Binder replacements against a phage tail assembly chaperone-like protein

The target is a phage tail assembly chaperone-like domain-containing protein, possibly just one domain of it.

Target sequence: MLIYYAQSTGGFYNSIDHANNLPEDAIKITDEEYRALFAAPFLNKCIESDAKGRPVLSDMSVNELTVRATSEKNWRDALLTATDRLIARDRDEMDDGGGTTLDQTQYTQLQAYRRAMRDWPQDEHFPATEHRPVAPSWLAGHL

Starting minibinder: GRIFLSVLIEYVTKEQAKELLEELKKMKKPGGIIIDEAIKILEEVIEELSDDEVTPINLPIPQ

Folding the sequences together gives this model.
């Protein structure tokens, strides 16, 4: 199986699935080249074409990183704000002495998630969106 | 342009996954390896998710 890259589309293609649909400017790349682009977690990198149309890993610019960092902080703040209501409700329900909407496991998971969100800007992968803290699966139903 | 190597969609419903799948299928030609993998992920999510569930997904789509 051969692998190709085309600067015109930014796409990767193989000789089995895409042989009849290769862009005009497609070039063959090695399995090592392809694997290196996708093998490890990528910390704020993108794939660019070099002067010969070959795919290379490149660092995001300071401007691109700044825009993404701002967006990620806004996302984190929005989720902390949205979940504040759940924390406040839980405290009110406990004070009333009745049962709570969140069980103990859910409350613990929510607090762990909120702590991860507070710490998100300090994470070594920040601001790469693919490394955001992962919400408990039940959370979206309560927002 | 530049390729960002993945996009995390924090909460996708079955309906949102179907909508995104239809958009990707319109782009199928000549989508390549990355788009083919994104379609596969969405098809699996649609098959497994019930109508009232959500899930995070990590799609390999450039931004």
């Amino acid at each position: 199986m051969l692998i190709y890259y085309a600067q015109s589309t930014g796409g990767f293609y193989n000789s089995i699935d895409h042989a009849n649909n290769l862009p005009e400017d497609a070039i063959k790349i090695t399995d090592e080249e392809y694997r290196a682009l996708f093998a490890a977690p990528f910390l704020n990198k993108c794939i660019e074409s070099d002067a010969k149309g070959r795919p290379v890993l490149s660092d995001m610019s300071v401007n691109e990183l700044t825009v993404r960092a701002t967006s990620e902080k806004n996302w984190r703040d929005a989720l902390l704000t949205a979940t504040d209501r759940l924390i406040a409700r839980d405290r009110d329900e406990m004070d009333d002495g009745g049962g709570t909407t969140l069980d103990q496991t859910q409350y613990t998971q929510l607090q762990a998630y909120r702590r991860a969100m507070r710490d998100w800007p300090q994470d070594e992968h920040f601001p790469a969106t693919e490394h955001r803290p992962v919400a408990p699966s039940w959370l979206a139903g309560h927002l | 342009g530049r390729i960002f190597l993945s996009v995390l969609i924090e909460y996708v419903t079955k309906e949102q996954a179907k909508e995104l799948l239809e958009e990707l299928k319109k782009m199928k030609k000549p989508g390549g390896i990355i788009i083919d993998e994104a379609i596969k992920i969405l098809e699996e999510v649609i098959e497994e998710l019930s109508d009232d569930e959500v899930t995070p997904i990590n799609l390999p789509i450039p931004q």

All structures and outcomes here are computed, not measured, and real binding may differ.

Problem: The starting binder has no reliable placement on the target, so no contacts can be assigned. Glutamate in place of its first-strand Phe4 and isoleucine in place of its loop residue Gly32: good idea or bad idea for binding?

Solution: Bad idea; predicted binding drops. Neither version docks convincingly, so contacts cannot explain why. The starting design remains the running best.

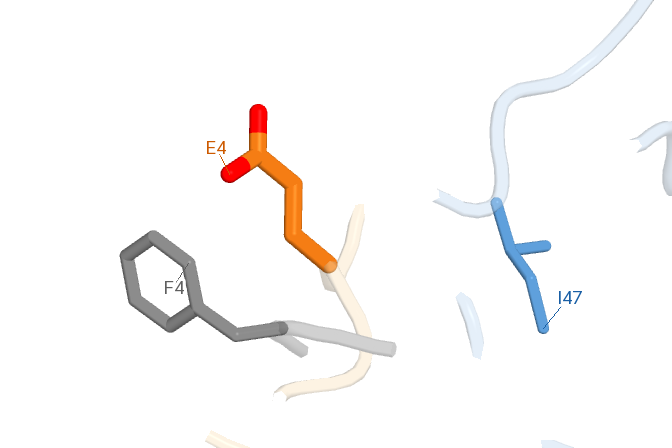
Glutamate in place of Phe4 near target Ile47, with the two binders overlaid, the old side chain gray, the new orange and the target's residues blue. Each close-up shows one of several predicted models, with close polar atoms joined by dashes; some don't hold up in repeat predictions, and the text doesn't count them.

Problem: This round puts leucine in place of Ile3, tyrosine in place of Phe4 and isoleucine in place of Leu8, all in the binder's first strand, and leucine in place of second-strand Pro56. None has known contacts. Could you tell me whether affinity improves?

Solution: Yes, predicted affinity improves greatly, and all four enter the running best. The binder now docks, with Leu3 resting against target Ile47 and hydrogen bonding to it backbone to backbone. Tyr4 meets target Cys46 and hydrogen bonds to Glu64. Ile8 and Leu56 find no lasting partners, so pairing along the first strand probably drives the gain.

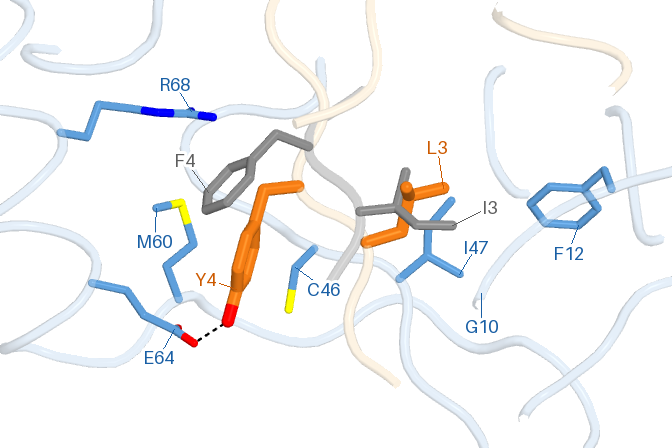
Leucine in place of Ile3 and tyrosine in place of Phe4, with target Cys46, Ile47 and Glu64.

Problem: Binder Leu5 nestles among target Phe38, Phe42 and Ile47, Ile9 grazes Glu130 and Val134, helical Asp36 hydrogen bonds to His18, and loop residue Val54 brushes Ser137 and Ala140. State whether tyrosine in place of Leu5, leucine in place of Ile9, proline in place of Asp36 and aspartate in place of Val54 are together favourable or unfavourable.

Solution: Strongly unfavourable in the prediction, with no dependable docking left. Tyrosine may crowd the hydrophobic pocket, and proline may disrupt the helix.

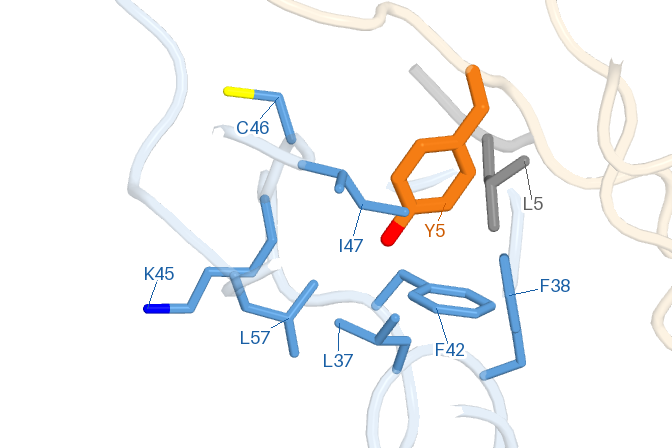
Tyrosine in place of Leu5, with target Phe38, Phe42 and Ile47.

Problem: Further along the binder's first strand, Tyr11 lies against target Val134, Pro136 and Ser137, while Val12 skims Ala140. Assume histidine in place of Tyr11 and leucine in place of Val12. Is binding predicted to drop?

Solution: Yes, steeply, and the binder's placement becomes uncertain. The smaller, more polar histidine may cover this patch poorly, and leucine favours strands less than valine does.

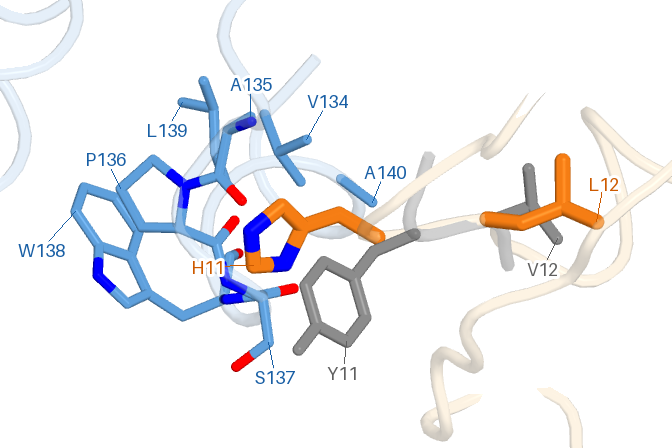
Histidine in place of Tyr11 and leucine in place of Val12, overlaid on the earlier pose near target Val134, Pro136 and Ser137.

Problem: Binder Tyr4 touches target Cys46 and Glu64, and Leu5 fills the hydrophobic pocket. With leucine in place of Tyr4 and aspartate in place of Leu5, should we expect improvement?

Solution: No, expect a large decline and no settled complex. Burying a charge beside target Phe38 and Phe42 is the likeliest cost, though tyrosine's hydrogen bond goes too.

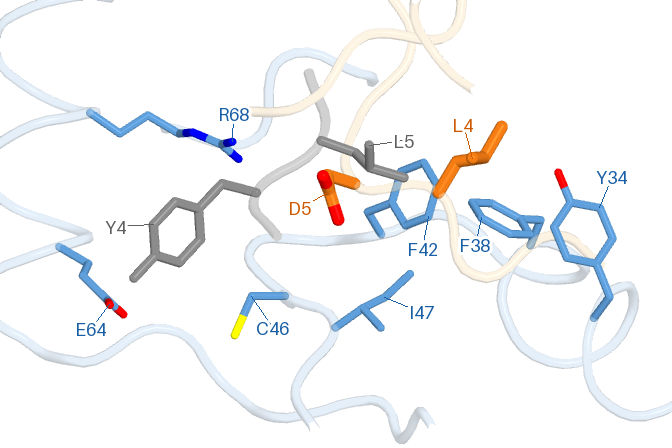
Leucine in place of Tyr4 and aspartate in place of Leu5, overlaid on the earlier pose near target Phe38, Phe42 and Glu64.

Problem: Binder Gly1 shares a backbone hydrogen bond with target Gln7, Tyr4 bonds to Glu64, and helical Ile34 contacts Phe12 and Phe38. Indicate whether glutamine in place of Gly1, threonine in place of Tyr4 and proline in place of Ile34 raise, lower or preserve binding.

Solution: They raise predicted binding, and all three join the running best. Gln1 keeps the backbone bond and reaches target Thr9, Thr4 shifts to Met60, and Pro34 retains Phe38. Binder Leu5 and Ile33 gain target Lys45 and Tyr34 respectively, while binder Gln16 loses its bond to Ala140. Threonine suits strands and proline can suit a helix's start, but the credit cannot be divided.

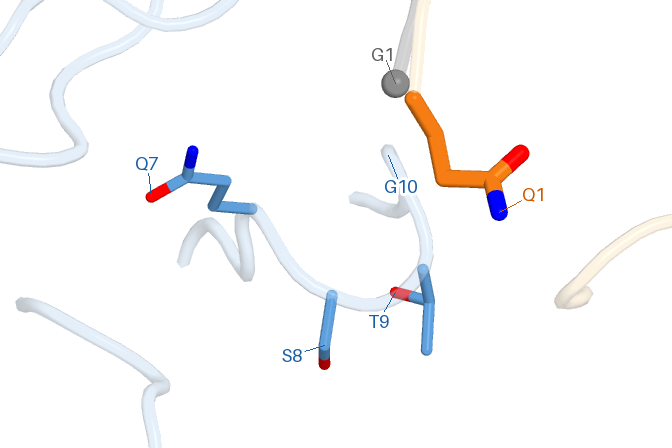
Glutamine in place of Gly1, with target Gln7 and Thr9.

Problem: Binder Leu3 pairs with target Ile47, Ser6 grazes Phe42, Arg68 and Thr129, and Asp36 bonds to His18 near the like-charged Asp17. Alanine in place of Leu3, alanine in place of Ser6 and glutamate in place of Asp36: good idea or bad?

Solution: Bad idea; predicted binding falls sharply and docking becomes unreliable. Alanine probably leaves too little side chain against target Ile47.

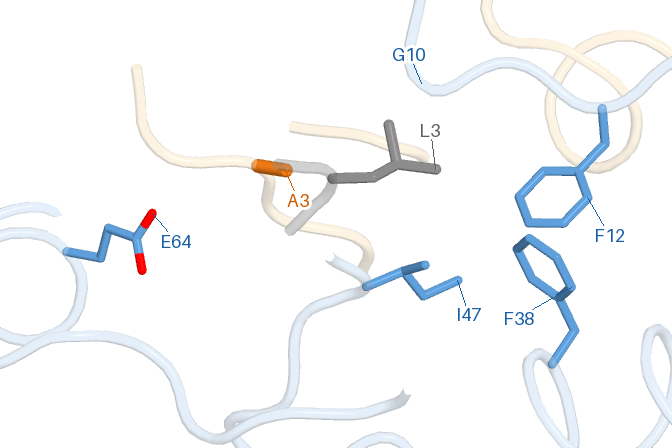
Alanine in place of Leu3, overlaid on the earlier pose near target Phe12 and Ile47.

Problem: Binder Gln1 meets target Gln7 and Thr9, Leu56 has no regular partner, and second-strand Pro60 leans against Phe42. Could you tell me whether tyrosine in place of Gln1, alanine in place of Leu56 and isoleucine in place of Pro60 improve affinity?

Solution: No, predicted affinity plunges, and no clear binding arrangement emerges. The contacts do not identify a culprit, though trimming Leu56 could loosen the binder's own fold.

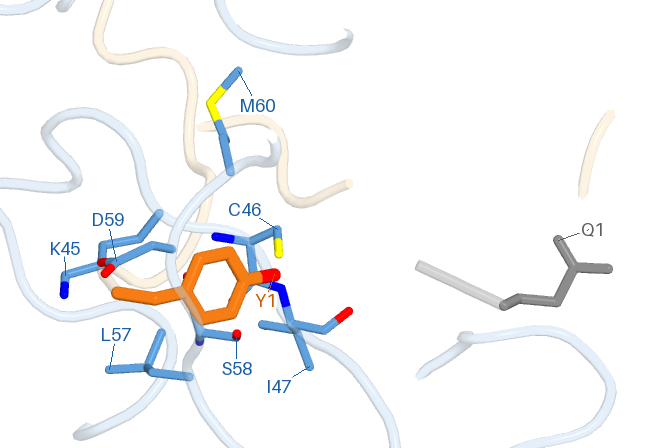
Tyrosine in place of Gln1, overlaid on the earlier pose near target Ile47, Asp59 and Met60.

Problem: Binder Arg2 forms salt bridges with target Glu48 and Glu64 and bonds to the Asp59 backbone. Leu3 pairs with Ile47, and Ile9 skims Glu130. State whether histidine in place of Arg2, proline in place of Leu3 and methionine in place of Ile9 are favourable or unfavourable.

Solution: Very unfavourable, as modelled, with the placement lost. Histidine lacks arginine's reach and dependable charge, and proline has no backbone NH for strand pairing. Either could be responsible.

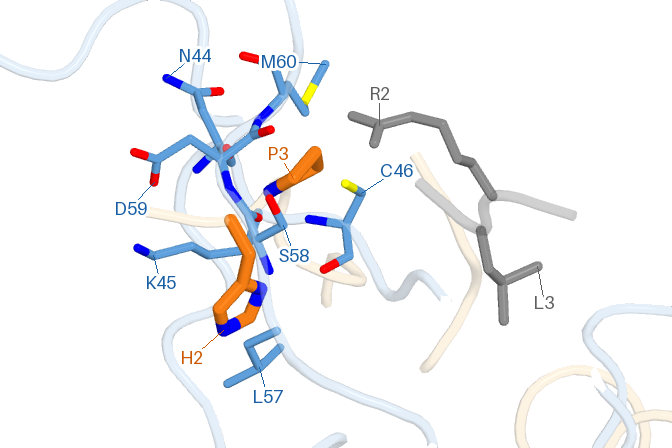
Histidine in place of Arg2 and proline in place of Leu3, overlaid on the earlier pose near target Cys46 and Asp59.

Problem: Binder Gln1 bonds to target Gln7 and Asp36 to His18. Ser6 brushes Thr129 and nearby residues, and Gly32 grazes Phe12, Tyr13 and His18. Assume phenylalanine in place of Gln1, alanine in place of Ser6, leucine in place of Gly32 and asparagine in place of Asp36. Is binding predicted to drop?

Solution: Yes, although the binder stays docked. Phe1 lies along target Ser8 to Gly10, Ala6 contacts Thr129, and Leu32 and Asn36 only skim Phe12 and Asp17. Losing the bonds to Gln7 and His18 may outweigh gains elsewhere, including binder Gln63 bonding to target Arg68.

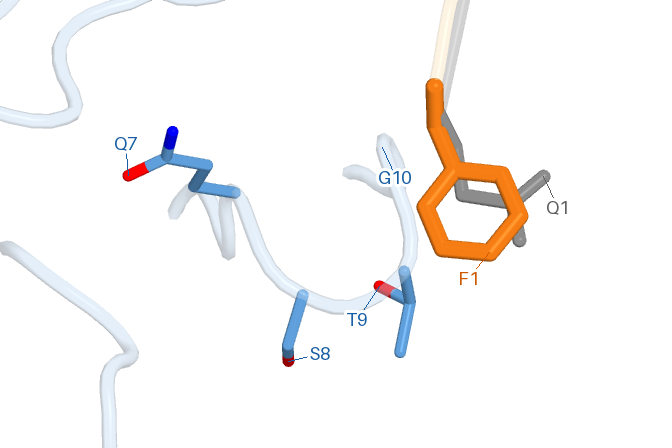
Phenylalanine in place of Gln1, with target Gln7 to Gly10.

Problem: Binder Glu37, in the second helix, brushes target Tyr34, and Val54 grazes Ser137, Ala140 and Gly141. With alanine in place of Glu37 and tyrosine in place of Val54, should we expect improvement?

Solution: No, expect a steep decline and doubtful docking. Such light contacts explain little, though tyrosine may be too bulky beside the target's helix.

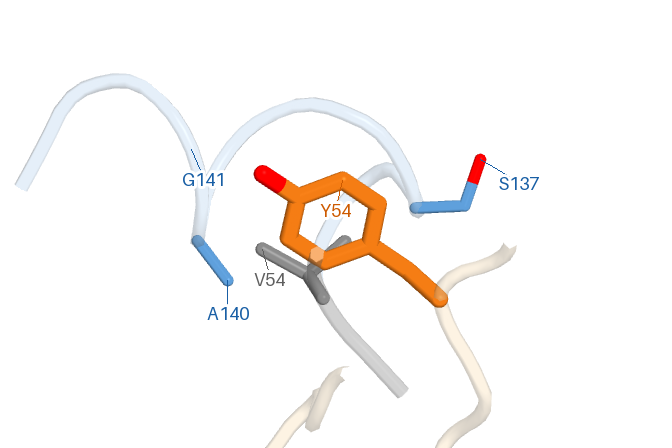
Tyrosine in place of Val54, with target Ser137, Ala140 and Gly141.

Problem: Binder Leu3 adjoins target Ile47, Val7 contacts Phe42 and Glu130 with a backbone bond to Thr129, and Val54 skims Ser137. Indicate whether isoleucine in place of Leu3, isoleucine in place of Val7 and leucine in place of Val54 raise, lower or preserve binding.

Solution: They lower predicted binding greatly, leaving no trustworthy placement. All three stay hydrophobic, so shape probably matters. The undocked starting design also has isoleucine at position 3.

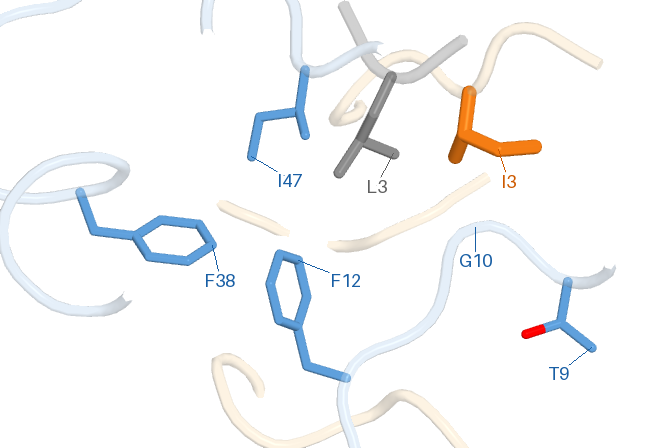
Isoleucine in place of Leu3, with target Phe12, Phe38 and Ile47.

Problem: Binder Arg2 bridges target Glu48 and Glu64, while Ser6 and Glu37 lightly touch Thr129 and Tyr34 respectively. Glutamate in place of Arg2, leucine in place of Ser6 and histidine in place of Glu37: good idea or bad?

Solution: Bad idea; predicted binding collapses, along with the docking. Reversing the charge at position 2 likely turns attraction into repulsion.

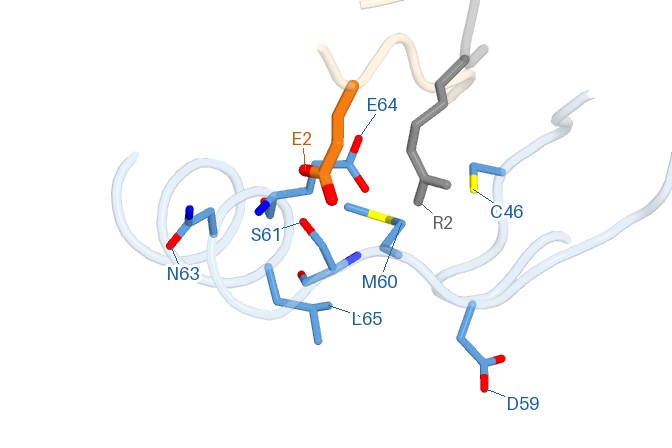
Glutamate in place of Arg2, overlaid on the earlier pose near target Asp59 and Glu64.

Problem: Binder Ser6 sits near target Phe42, Arg68 and Thr129, and loop residues Pro30 and Gly32 both graze Tyr13. Could you tell me whether valine in place of Ser6, histidine in place of Pro30 and valine in place of Gly32 improve affinity?

Solution: No, computed affinity drops heavily and the placement is unresolved. Position 6 may have little room, or the loop may change shape.

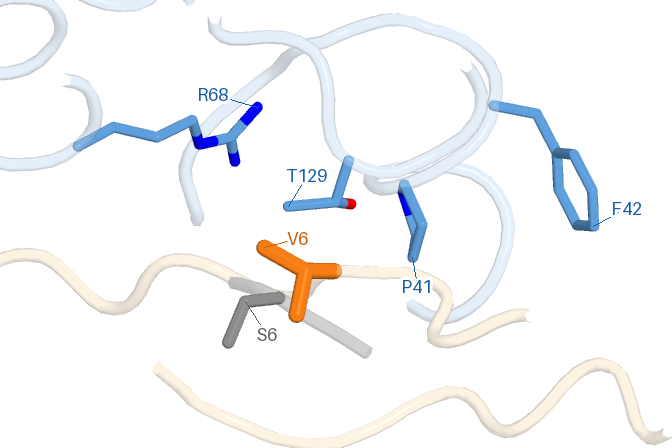
Valine in place of Ser6, with target Phe42, Arg68 and Thr129.

Problem: Binder Gly32 brushes target Phe12, Asp36 bonds to His18, and Pro60 rests against Phe42. State whether alanine in place of Gly32, lysine in place of Asp36 and glycine in place of Pro60 are favourable or unfavourable.

Solution: Highly unfavourable in the prediction, without credible docking. The larger Leu32 stays docked in an earlier round, so suspicion falls more on losing the His18 bond or proline's rigid contact with Phe42.

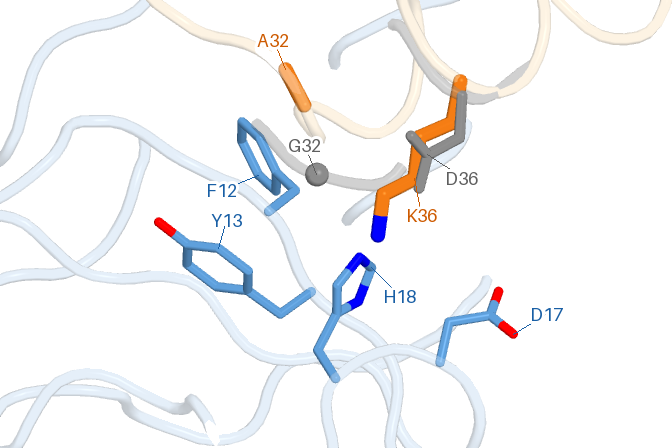
Alanine in place of Gly32 and lysine in place of Asp36, overlaid on the earlier pose near target Phe12, Asp17 and His18.

Problem: Binder Gln1 touches target Gln7 and Thr9, and Pro60 touches Phe42. Assume glycine in place of Gln1 and isoleucine in place of Pro60. Is binding predicted to drop?

Solution: No, it is predicted to stay about level, and the running best stands. Gly1 makes only glancing contacts, while Ile60 still covers target Phe42. Binder Ser6 gains a bond to target Arg68, and Leu5 loses Lys45. Isoleucine thus seems tolerable, pointing to Tyr1 or Ala56 in its earlier round.

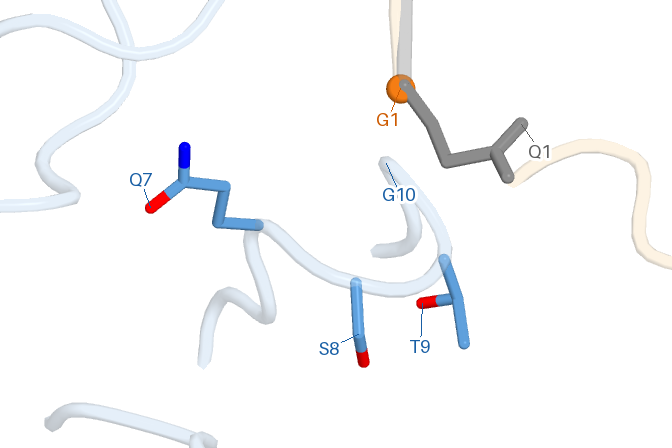
Glycine in place of Gln1, with target Gln7 to Gly10.

Problem: Binder Tyr11 covers target Val134, Pro136 and Ser137. Helical Ile33 pairs its backbone with target Phe12 and also contacts Tyr13, Asn14 and Tyr34. With tryptophan in place of Tyr11 and leucine in place of Ile33, should we expect improvement?

Solution: Yes, improvement is expected, and both are kept. Trp11 contacts target Ser137, while Leu33 keeps the backbone bond and exchanges Tyr13 for Ile3. Binder Ile9 settles against target Glu130 and Gln16 regains Ala140, though Gln1 loses its bond to Gln7. Leucine may fit this largely hydrophobic patch better, but neither replacement is tested alone.

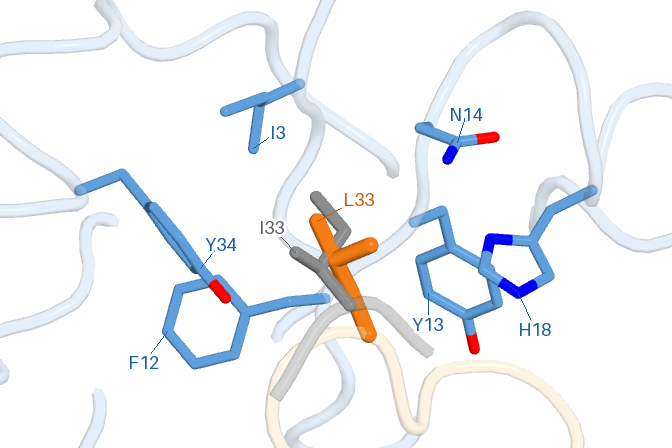
Leucine in place of Ile33, with target Ile3, Phe12, Asn14 and Tyr34.

That last design is the overall best, predicted to bind far better than the start: QRLTLSVIIEWVTKEQAKELLEELKKMKKPGGLPIDEAIKILEEVIEELSDDEVTLINLPIPQ

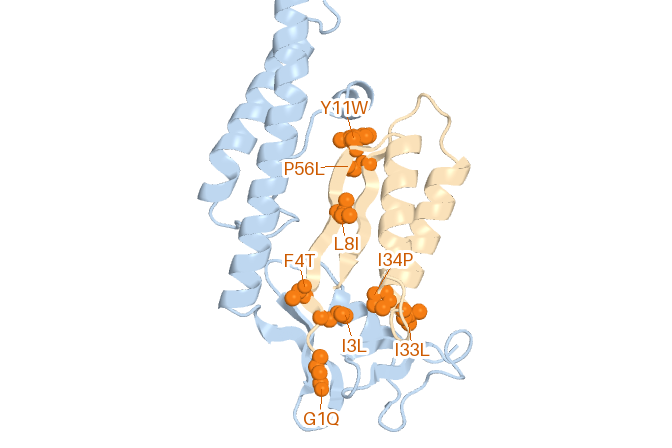
The final complex, with the target pale blue, the binder pale orange and side chains that differ from the start as orange spheres.

The predictions favour a binder whose first strand pairs with the backbone of target Lys45 and Ile47. It carries arginine at position 2 for target Glu48 and Glu64, leucine at 3 for Phe12 and Ile47, and leucine at 5 for the pocket around Phe38 and Phe42. Threonine at 4, a small residue at 6, valine at 7 and a large aromatic at 11 complete the strand's main contacts.

At a second patch, binder Gly31 and Leu33 bond to the backbone of target Phe12, Pro34 meets Phe38, and Glu37 bonds to Tyr34. Proline or isoleucine at binder position 60 covers target Phe42.

The predictions discourage losing the positive charge at binder position 2, reshaping Leu3, putting charge or bulk at 5, enlarging Ser6, and replacing Asp36 or Val54. Since replacements always come in groups, each of these preferences is an inference.